Side-chain changes in a minibinder against a pyridoxamine 5'-phosphate oxidase domain protein

The target was the pyridoxamine 5'-phosphate oxidase N-terminal domain-containing protein from Actinomycetota.

Target sequence: MADTVGELYGAGARRLQDHFDARRLADRLTEITVSESIDDRTAAYIERATYFFLATVDATGFPDVSYKGGRPGFVKVVDEHTLRFPSYDGNGMFRSLGNINETNKVALLFIRQTSKANRIRIHGTAKVLLDPSDIADFEGAEAVIEIAVGRIFPNCPRYIHDLESGTLSEFAPGGPTPPPQPEWKNWDEFVDVLPQEQRP

Starting minibinder sequence: NPSRRAANMKVKLNKKEKRLSVLYGGKWYGISLESTLADDDTDDEVEEKTIDVVIDFLYFFGDEPEEDIIRRARRSVRRDLQ

Predicted starting complex, target first:
Amino acid sequence: MADTVGELYGAGARRLQDHFDARRLADRLTEITVSESIDDRTAAYIERATYFFLATVDATGFPDVSYKGGRPGFVKVVDEHTLRFPSYDGNGMFRSLGNINETNKVALLFIRQTSKANRIRIHGTAKVLLDPSDIADFEGAEAVIEIAVGRIFPNCPRYIHDLESGTLSEFAPGGPTPPPQPEWKNWDEFVDVLPQEQRP
Amino acid sequence: NPSRRAANMKVKLNKKEKRLSVLYGGKWYGISLESTLADDDTDDEVEEKTIDVVIDFLYFFGDEPEEDIIRRARRSVRRDLQ
């Protein structure tokens, strides 16, 4: 499963990590946070979600991004490596489904934009299911997208705004006070791998 | 509902050395509070600042800082300050 999504860091990412002295930090973050399977916490989070963003890639390599909304439970965790969600009636463009049929590469971003901000990213491959027996469990669906999960990881919520209150993140530059440092930079696991300019 | 890792979380504060230890997912994480705590902080200020660090710890892993988890952590911190 992990091999189907490729390396997490390509040459471009590695060159920038080296430029910013962040390669060791990136490797440590990967070791601590990246998983190849859906655990109970992640399953519960996904099944409570009412929206996520789906990234697909067309046959020429251009990316596309789509908002997918539904009621809690509309994204189903089939097993530790498999998600399914419905494709509802839309505008007839079928860009996401068409891209999946052609390239099968997907990324999902589940994000909560409240005072309890967090996000989880998923990389995987997908296929479109059109058989009525696969669609039957998804009320209102005209098709079902099945995701084979290659990797899952949370990201620091630093810049996620609270859309319920309208409060911008304190980490965003240009506010009334200097942005704080995230606390994870004080952890024994990270302090010795921080970029040189950020080490105490 | 919190993850099993978060539900079983334990914290230990060493105020003198300005260190926090967090048990999470079967592993103890060490966190420096040197940049967080001032020498003249009251015990109430130390408690509040330490709990903020615990909350940030949970967010790092994508967990909710559920009320019962934070309450238990706060009790442990208070105990360590006595």
């Amino acid at each position: 499963m992990a091999d189907t999504v490729g390396e997490l860091y390509g040459a471009g990412a590695r060159r920038l990590q080296d430029h910013f002295d962040a390669r060791r930090l990136a490797d440590r973050l990967t070791e601590i946070t990246v998983s190849e399977s859906i655990d109970d916490r992640t399953a519960a989070y996904i099944e409570r979600a009412t929206y996520f963003f789906l990234a697909t890639v067309d046959a020429t390599g251009f990316p596309d991004v789509s908002y997918k909304g539904g009621r809690p439970g509309f994204v189903k965790v089939v097993d530790e490596h498999t998600l399914r969600f419905p494709s509802y009636d839309g505008n007839g463009m079928f860009r996401s489904l068409g891209n999946i049929n052609e390239t099968n590469k997907v990324a999902l971003l589940f994000i909560r934009q409240t005072s309890k901000a967090n996000r989880i990213r998923i990389h995987g491959t997908a296929k479109v299911l059109l058989d009525p027996s696969d669609i039957a469990d998804f009320e209102g669906a005209e098709a079902v997208i099945e995701i084979a999960v290659g990797r899952i990881f949370p990201n620091c919520p630093r810049y996620i705004h609270d859309l319920e209150s309208g409060t911008l993140s304190e980490f965003a530059p240009g506010g009334p006070t200097p942005p704080p440092q995230p606390e994870w930079k004080n952890w024994d696991e990270f302090v010795d791998v921080l970029p040189q300019e950020q080490r105490p | 509902n919190p993850s099993r890792r978060a539900a079983n979380m334990k914290v230990k504060l060493n105020k003198k050395e300005k260190r926090l230890s967090v048990l999470y997912g079967g592993k103890w994480y060490g966190i420096s509070l040197e940049s967080t705590l001032a020498d003249d902080d009251t015990d109430d200020e130390v408690e509040e600042k330490t709990i903020d660090v615990v909350i940030d710890f949970l967010y790092f892993f994508g967990d909710e800082p559920e009320e019962d988890i934070i309450r238990r952590a706060r009790r442990s911190v208070r105990r360590d300050l006595q």

Every structure and outcome described here was computed by prediction, and none was measured.

The first variant was F60Y+E64K. The binder's Phe60, on helix 2, lay among target Leu29, Thr33, Trp184, Trp187 and Phe190, while its loop residue Glu64 formed a salt bridge with target Arg112. The variant greatly underperformed the starting design in silico, and no reliable pose emerged. A hydroxyl in a largely hydrophobic pocket could be costly, as could a positive charge facing arginine, but the pairing did not separate the two. The starting design remained the incumbent.

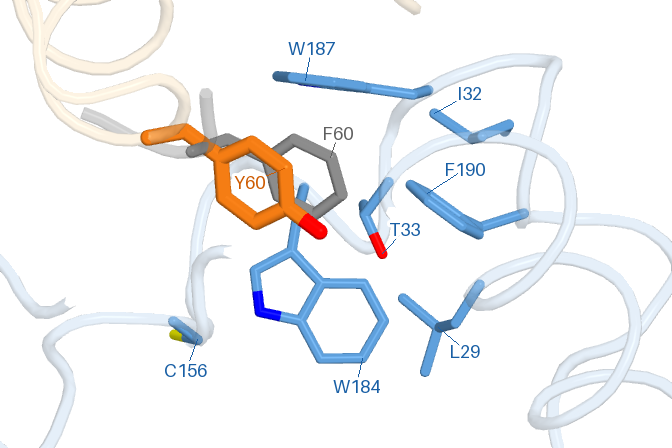
F60Y is shown near target Leu29, Trp184, Trp187 and Phe190, with the old side chain gray, the new one orange and target residues blue. These views use one predicted model apiece and draw its polar contacts as dashes; a bond that most other predictions lack is treated as absent in the text.

In N1Q+F57Y, the binder's terminal Asn1 had only grazed target Arg48, whereas its Phe57, on helix 2, rested against target Trp187. This pair underperformed by a wide margin in silico and could not be placed with confidence. Since Asn1 did so little, the likelier cause was a poorly accommodated tyrosine hydroxyl near the tryptophan.

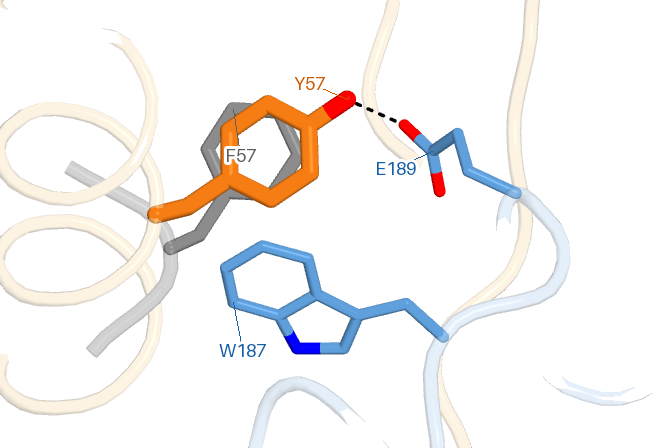
F57Y is shown beside target Trp187 and Glu189.

Y59W came alone, enlarging a helix 2 tyrosine that leaned on target Lys116. In silico it performed about as well as the incumbent and was not kept. The tryptophan retained that contact and also reached target Arg112 and Asn118, which suggested that covering more surface here was not enough in itself.

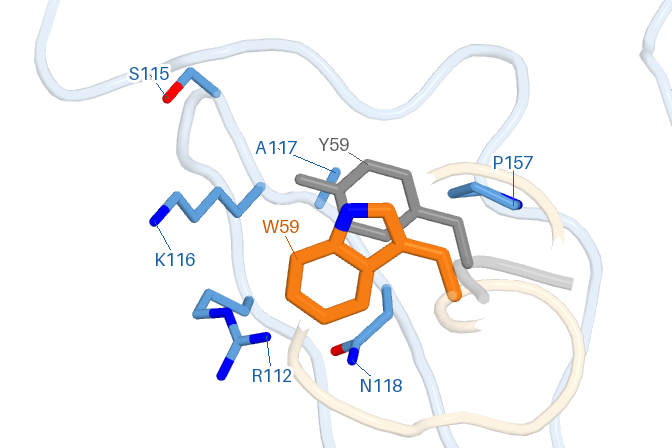
Y59W is shown with target Arg112, Lys116 and Asn118.

Next was S32L+F61D. The binder's Ser32, on strand 3, shared a main-chain hydrogen bond with target Asn186, and its Phe61, on helix 2, sat against target Ile32 and Trp187. The variant underperformed severely in silico, leaving no trustworthy pose. Leucine can in principle make the same backbone bond, so suspicion fell mainly on the charged aspartate in a nonpolar site, although leucine's bulk may have contributed.

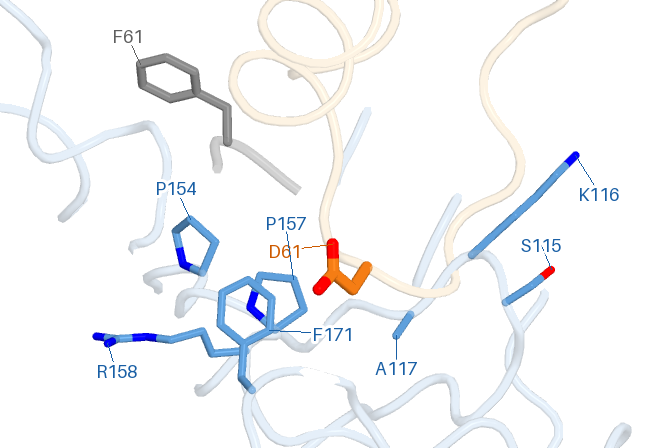
F61D is shown with the variant overlaid on the incumbent's pose, alongside target Lys116, Pro154, Pro157 and Phe171.

F57V+Y59Q replaced two aromatic residues of helix 2, the phenylalanine against target Trp187 and the tyrosine against target Lys116. The computed result was roughly a tie, and the incumbent stayed. Valine still touched Trp187, and glutamine lay against Lys116 while hydrogen bonding to the backbone of target Lys116 and Ala117. Binder Glu64 also gained a salt bridge to target Arg48, and binder Pro65 met Lys116. Neither ring seemed indispensable, though a gain at one position could have masked a loss at the other.

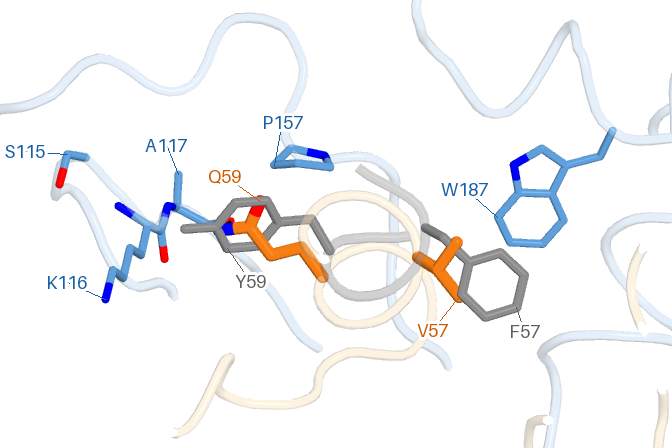
F57V+Y59Q is shown with target Lys116, Ala117 and Trp187.

I31S+D56H altered a strand 3 isoleucine that covered target Asn186 and Trp187, and a helix 2 aspartate that lay against the similarly charged target Glu183. The combination underperformed in silico. Serine touched Trp187 but no longer Asn186, histidine stayed against Glu183, and binder Glu64 picked up target Arg48. Losing the isoleucine's nonpolar bulk plausibly outweighed any relief of charge repulsion, but the histidine could not be cleared of blame.

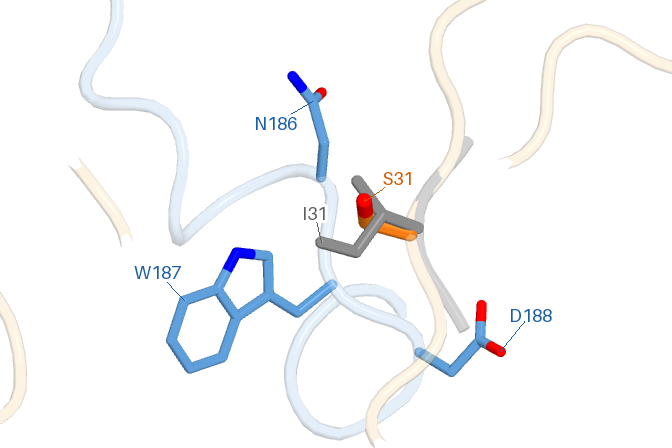
I31S is shown beside target Asn186, Trp187 and Asp188.

In R4E+F61Y, the binder's Arg4, on helix 1, had been paired with target Asp40, and its Phe61 had contacted target Ile32 and Trp187. In silico the variant heavily underperformed the incumbent, and its placement was uncertain. Glutamate would turn an attraction into a repulsion, and tyrosine would bring a polar tip into a hydrophobic contact. Either could have accounted for the loss.

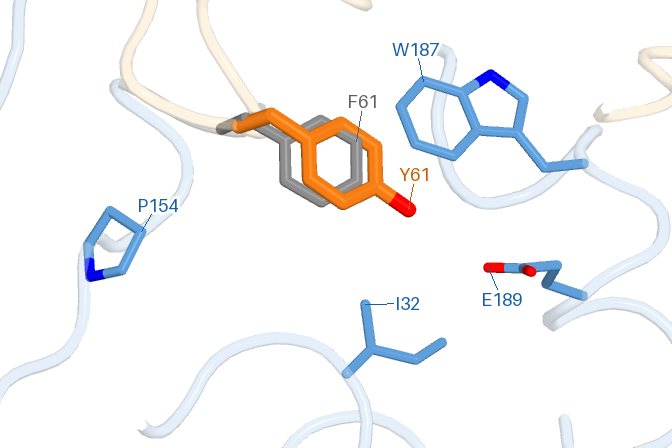
F61Y is shown with target Ile32, Pro154, Trp187 and Glu189.

Y29R+G62A followed. The binder's Tyr29, on strand 3, lay across target Trp187 and Glu189, and its loop residue Gly62 brushed target Arg41, Asn118 and Pro154. The pair underperformed sharply in silico, with no dependable model of the complex. Arginine might complement the glutamate yet be a poor substitute for a ring against tryptophan. Alanine might also have strained a turn that suited glycine.

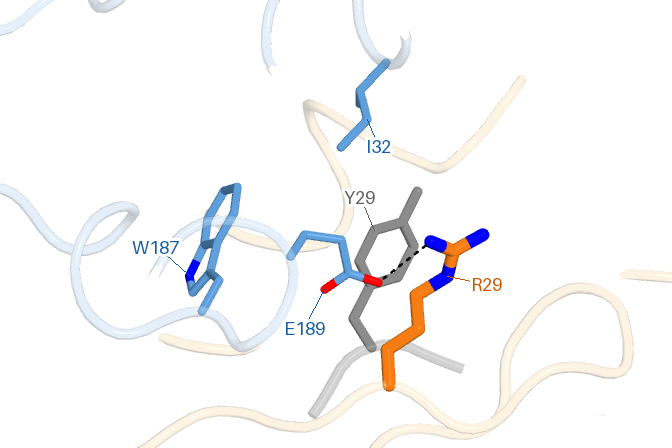
Y29R is shown near target Ile32, Trp187 and Glu189.

I31V+F61N trimmed the binder's isoleucine over target Asn186 and Trp187, and replaced its phenylalanine against target Ile32 and Trp187. The result was a large underperformance in silico, without a credible pose. Valine was the conservative change, so the small, polar asparagine was the stronger suspect. Aspartate, tyrosine and asparagine at binder position 61 had now all accompanied large losses, although always with a second change.

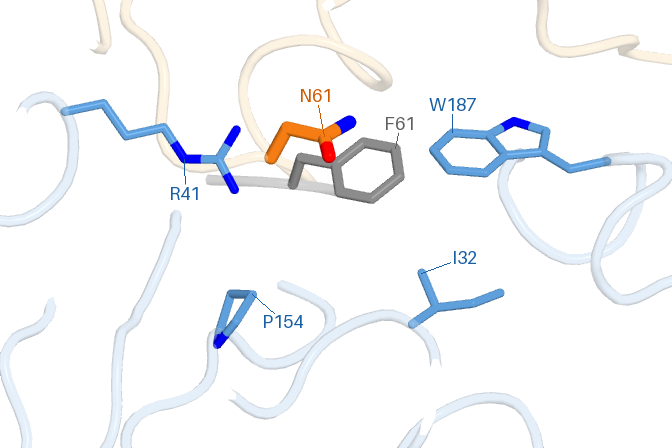
F61N is shown with target Ile32, Arg41, Pro154 and Trp187.

Y29H was a single change to the strand 3 tyrosine that spanned target Trp187 and Glu189. It underperformed the incumbent in silico. Histidine stayed against Glu189 and hydrogen bonded to it, but gave up Trp187. Binder Lys27 also lost its salt bridge to Glu189, and binder Phe60 its contact with target Leu29. The larger ring's reach to the tryptophan was probably worth more than the new polar bond, a reading that also fit the arginine variant.

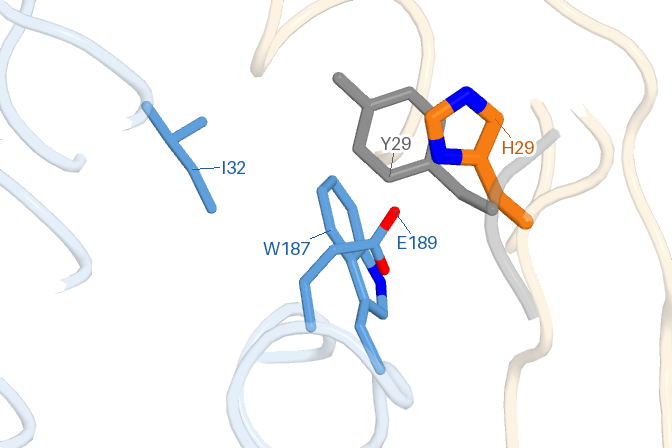
Y29H is shown beside target Ile32, Trp187 and Glu189.

D56G+F57R changed neighbors on helix 2, the aspartate beside target Glu183 and the phenylalanine on target Trp187. In silico this variant underperformed drastically, and no binding mode could be assigned with confidence. Glycine tends to destabilize a helix, and arginine put a charge where nonpolar phenylalanine or valine had served, so both may have done harm.

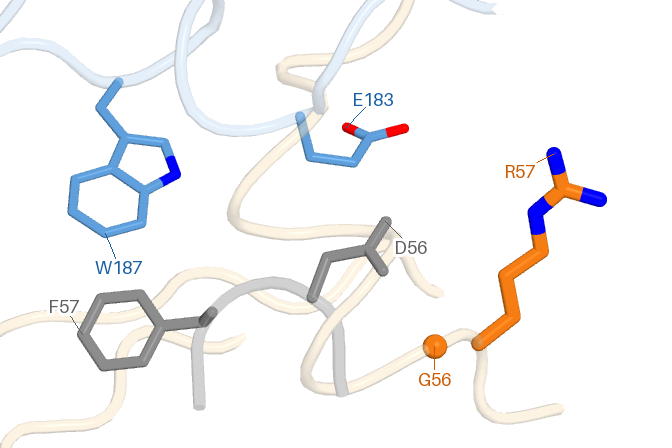
D56G+F57R is shown with the variant overlaid on the incumbent's pose, near target Glu183 and Trp187.

R5Y+W28E involved the binder's Arg5, on helix 1, which made only glancing contact with target Asp39, and its Trp28, on strand 3, which skimmed target Glu189. The variant outperformed the starting design in silico and became the incumbent. The new tyrosine settled against target Arg41, the glutamate remained marginal to Glu189, and binder Glu64 added a salt bridge to target Lys116. An aromatic ring suits an arginine neighbor better than another positive charge does, which may explain the gain, though the share due to W28E was unknown.

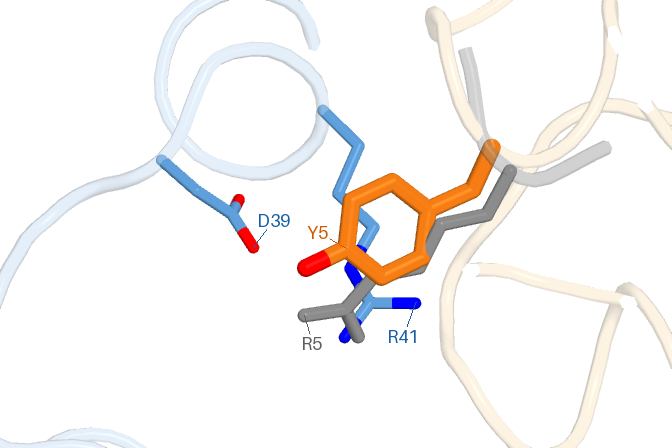
R5Y is shown with target Asp39 and Arg41.

On that background, R19P+E64P replaced the binder's Arg19, which reached from strand 2 to pair with target Asp188, and its Glu64, which bridged to target Arg112 and Lys116. It greatly underperformed the new incumbent in silico and yielded no reliable pose. Besides removing those charge pairs, proline restricts the backbone and lacks the amide hydrogen used in strand pairing, so the binder's own fold may have suffered.

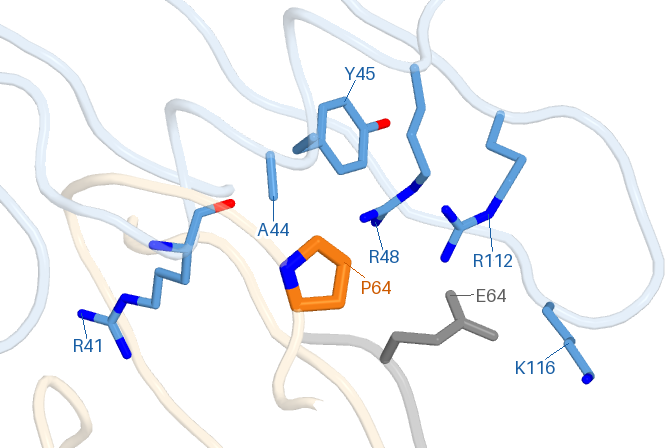
E64P is shown with the variant overlaid on the incumbent's pose, near target Arg48, Arg112 and Lys116.

In R4S+E66K, the binder's Arg4 by now scarcely reached target Asp40, and its loop residue Glu66 had no consistent partner on the target. This pair outperformed the incumbent in silico, and both changes were carried forward. Serine engaged Asp40 through backbone and side-chain hydrogen bonds, while lysine sat near the similarly charged target Arg48. Binder Glu64 traded target Lys116 for Arg48, binder Tyr5 gained target Asp39, and binder Phe60 lost target Leu29. The short serine, perhaps letting helix 1 approach the carboxylate closely, offered the readier explanation, but it was never tested alone.

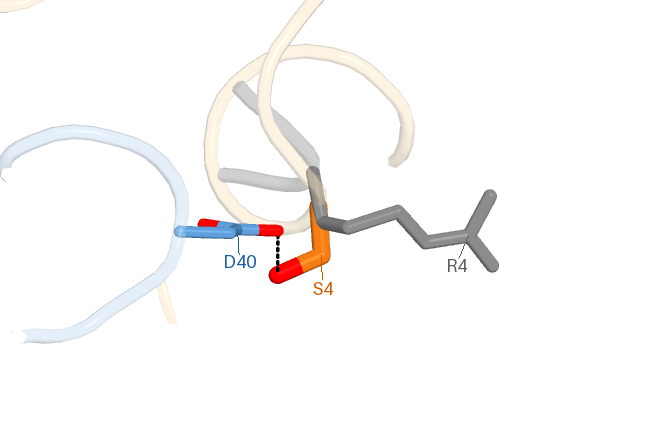
R4S is shown beside target Asp40.

Y59L exchanged the helix 2 tyrosine on target Lys116 for a smaller, aliphatic residue. In silico it outperformed the incumbent and took its place. Leucine contacted both Lys116 and target Asn118, and binder Asp63 gained a backbone hydrogen bond to Asn118. Binder Val53 and Pro65 came against target Glu183 and Lys116 respectively, while binder Tyr5 left target Asp39. Tryptophan had also reached Asn118 without benefit, so the advantage probably lay in a compact shape that let the helix and following loop seat more closely.

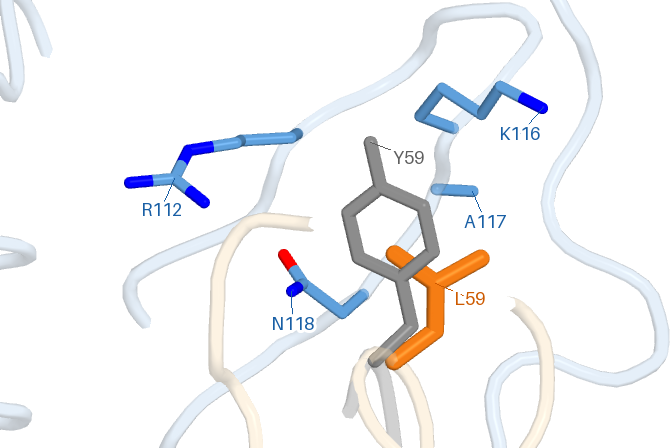
Y59L is shown with target Arg112, Lys116, Ala117 and Asn118.

L59G then removed the side chain that lay against target Lys116 and Asn118. The variant underperformed by a large margin in silico. Glycine made only faint contact with target Ala117, Asn118, Asn155 and Pro157, and binder Ser4 lost its backbone hydrogen bond to target Asp40. The position apparently needed some bulk, and glycine may also have loosened helix 2.

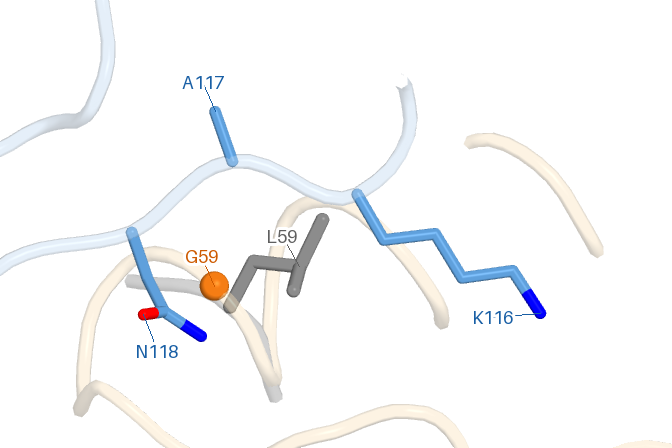
L59G is shown near target Lys116, Ala117 and Asn118.

E28W+L59I restored tryptophan where the binder's glutamate just reached target Glu189, and swapped the leucine on target Lys116 and Asn118 for its isomer. It underperformed in silico, so the incumbent stood. Tryptophan remained peripheral, isoleucine held Lys116 but not Asn118, and binder Asp63 lost its backbone bond to Asn118. Branching close to the backbone may have fitted this helical site less well. Reverting position 28 could also have mattered, though its contacts offered no reason why.

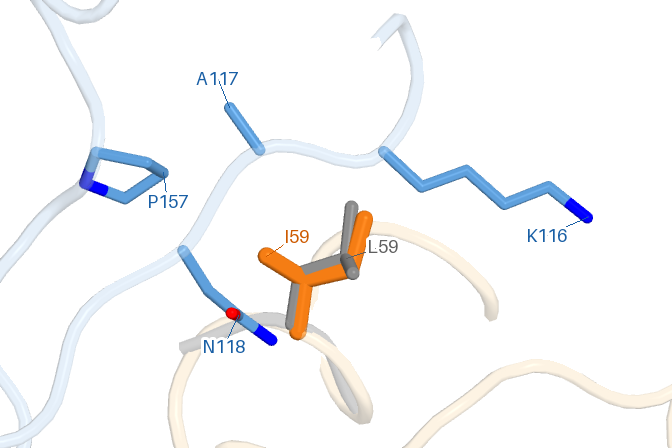
L59I is shown with target Lys116, Ala117, Asn118 and Pro157.

The best design overall carried R4S+R5Y+W28E+Y59L+E66K. It far outperformed the starting design in silico, and its interface was predicted with confidence.

Final minibinder sequence: NPSSYAANMKVKLNKKEKRLSVLYGGKEYGISLESTLADDDTDDEVEEKTIDVVIDFLLFFGDEPKEDIIRRARRSVRRDLQ

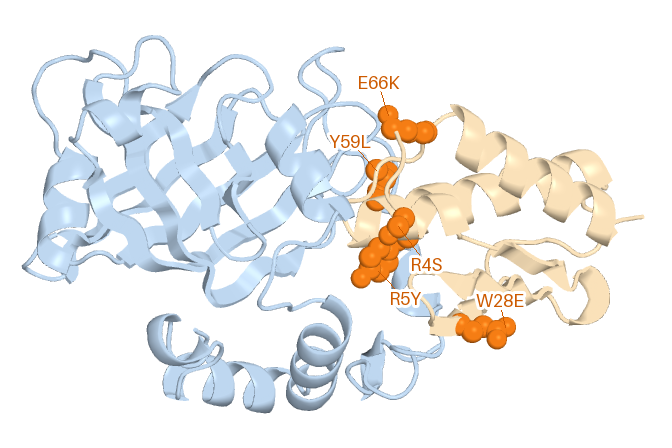
The whole final complex is shown with the target pale blue, the binder pale orange and the side chains that differ from the start as orange spheres.

Taken together, the predictions favored a hydrophobic center built around target Trp187. Binder Phe60 filled the pocket that this residue formed with target Leu29, Thr33, Trp184 and Phe190, and binder Phe61 covered target Ile32. Binder position 57 appeared to need a nonpolar side chain, with valine tolerated in one pairing. Along strand 3, the models favored an aromatic Tyr29 and a bulky, nonpolar Ile31, while binder Gly30 and Ser32 made main-chain hydrogen bonds to target Asp188 and Asn186.

Around that center, the clearest predicted preference was for leucine at binder position 59, against target Lys116 and Asn118. The favored design also had a small hydrogen-bonding Ser4 at target Asp40 and an aromatic Tyr5 on target Arg41, although these arrived together with Lys66 and Glu28 respectively. Complementary charges completed the modelled interface, with binder Arg19 facing target Asp188 and binder Glu64 facing target Arg48.

The predictions disfavored variants with polar or charged groups at binder positions 57, 60 and 61, even a tyrosine hydroxyl, as well as those with glycine in helix 2 or proline in place of the salt-bridging residues. Most of those warnings came from paired changes. The single changes argued most directly against stripping the side chain from position 59 or trading the contact between binder Tyr29 and target Trp187 for a hydrogen bond.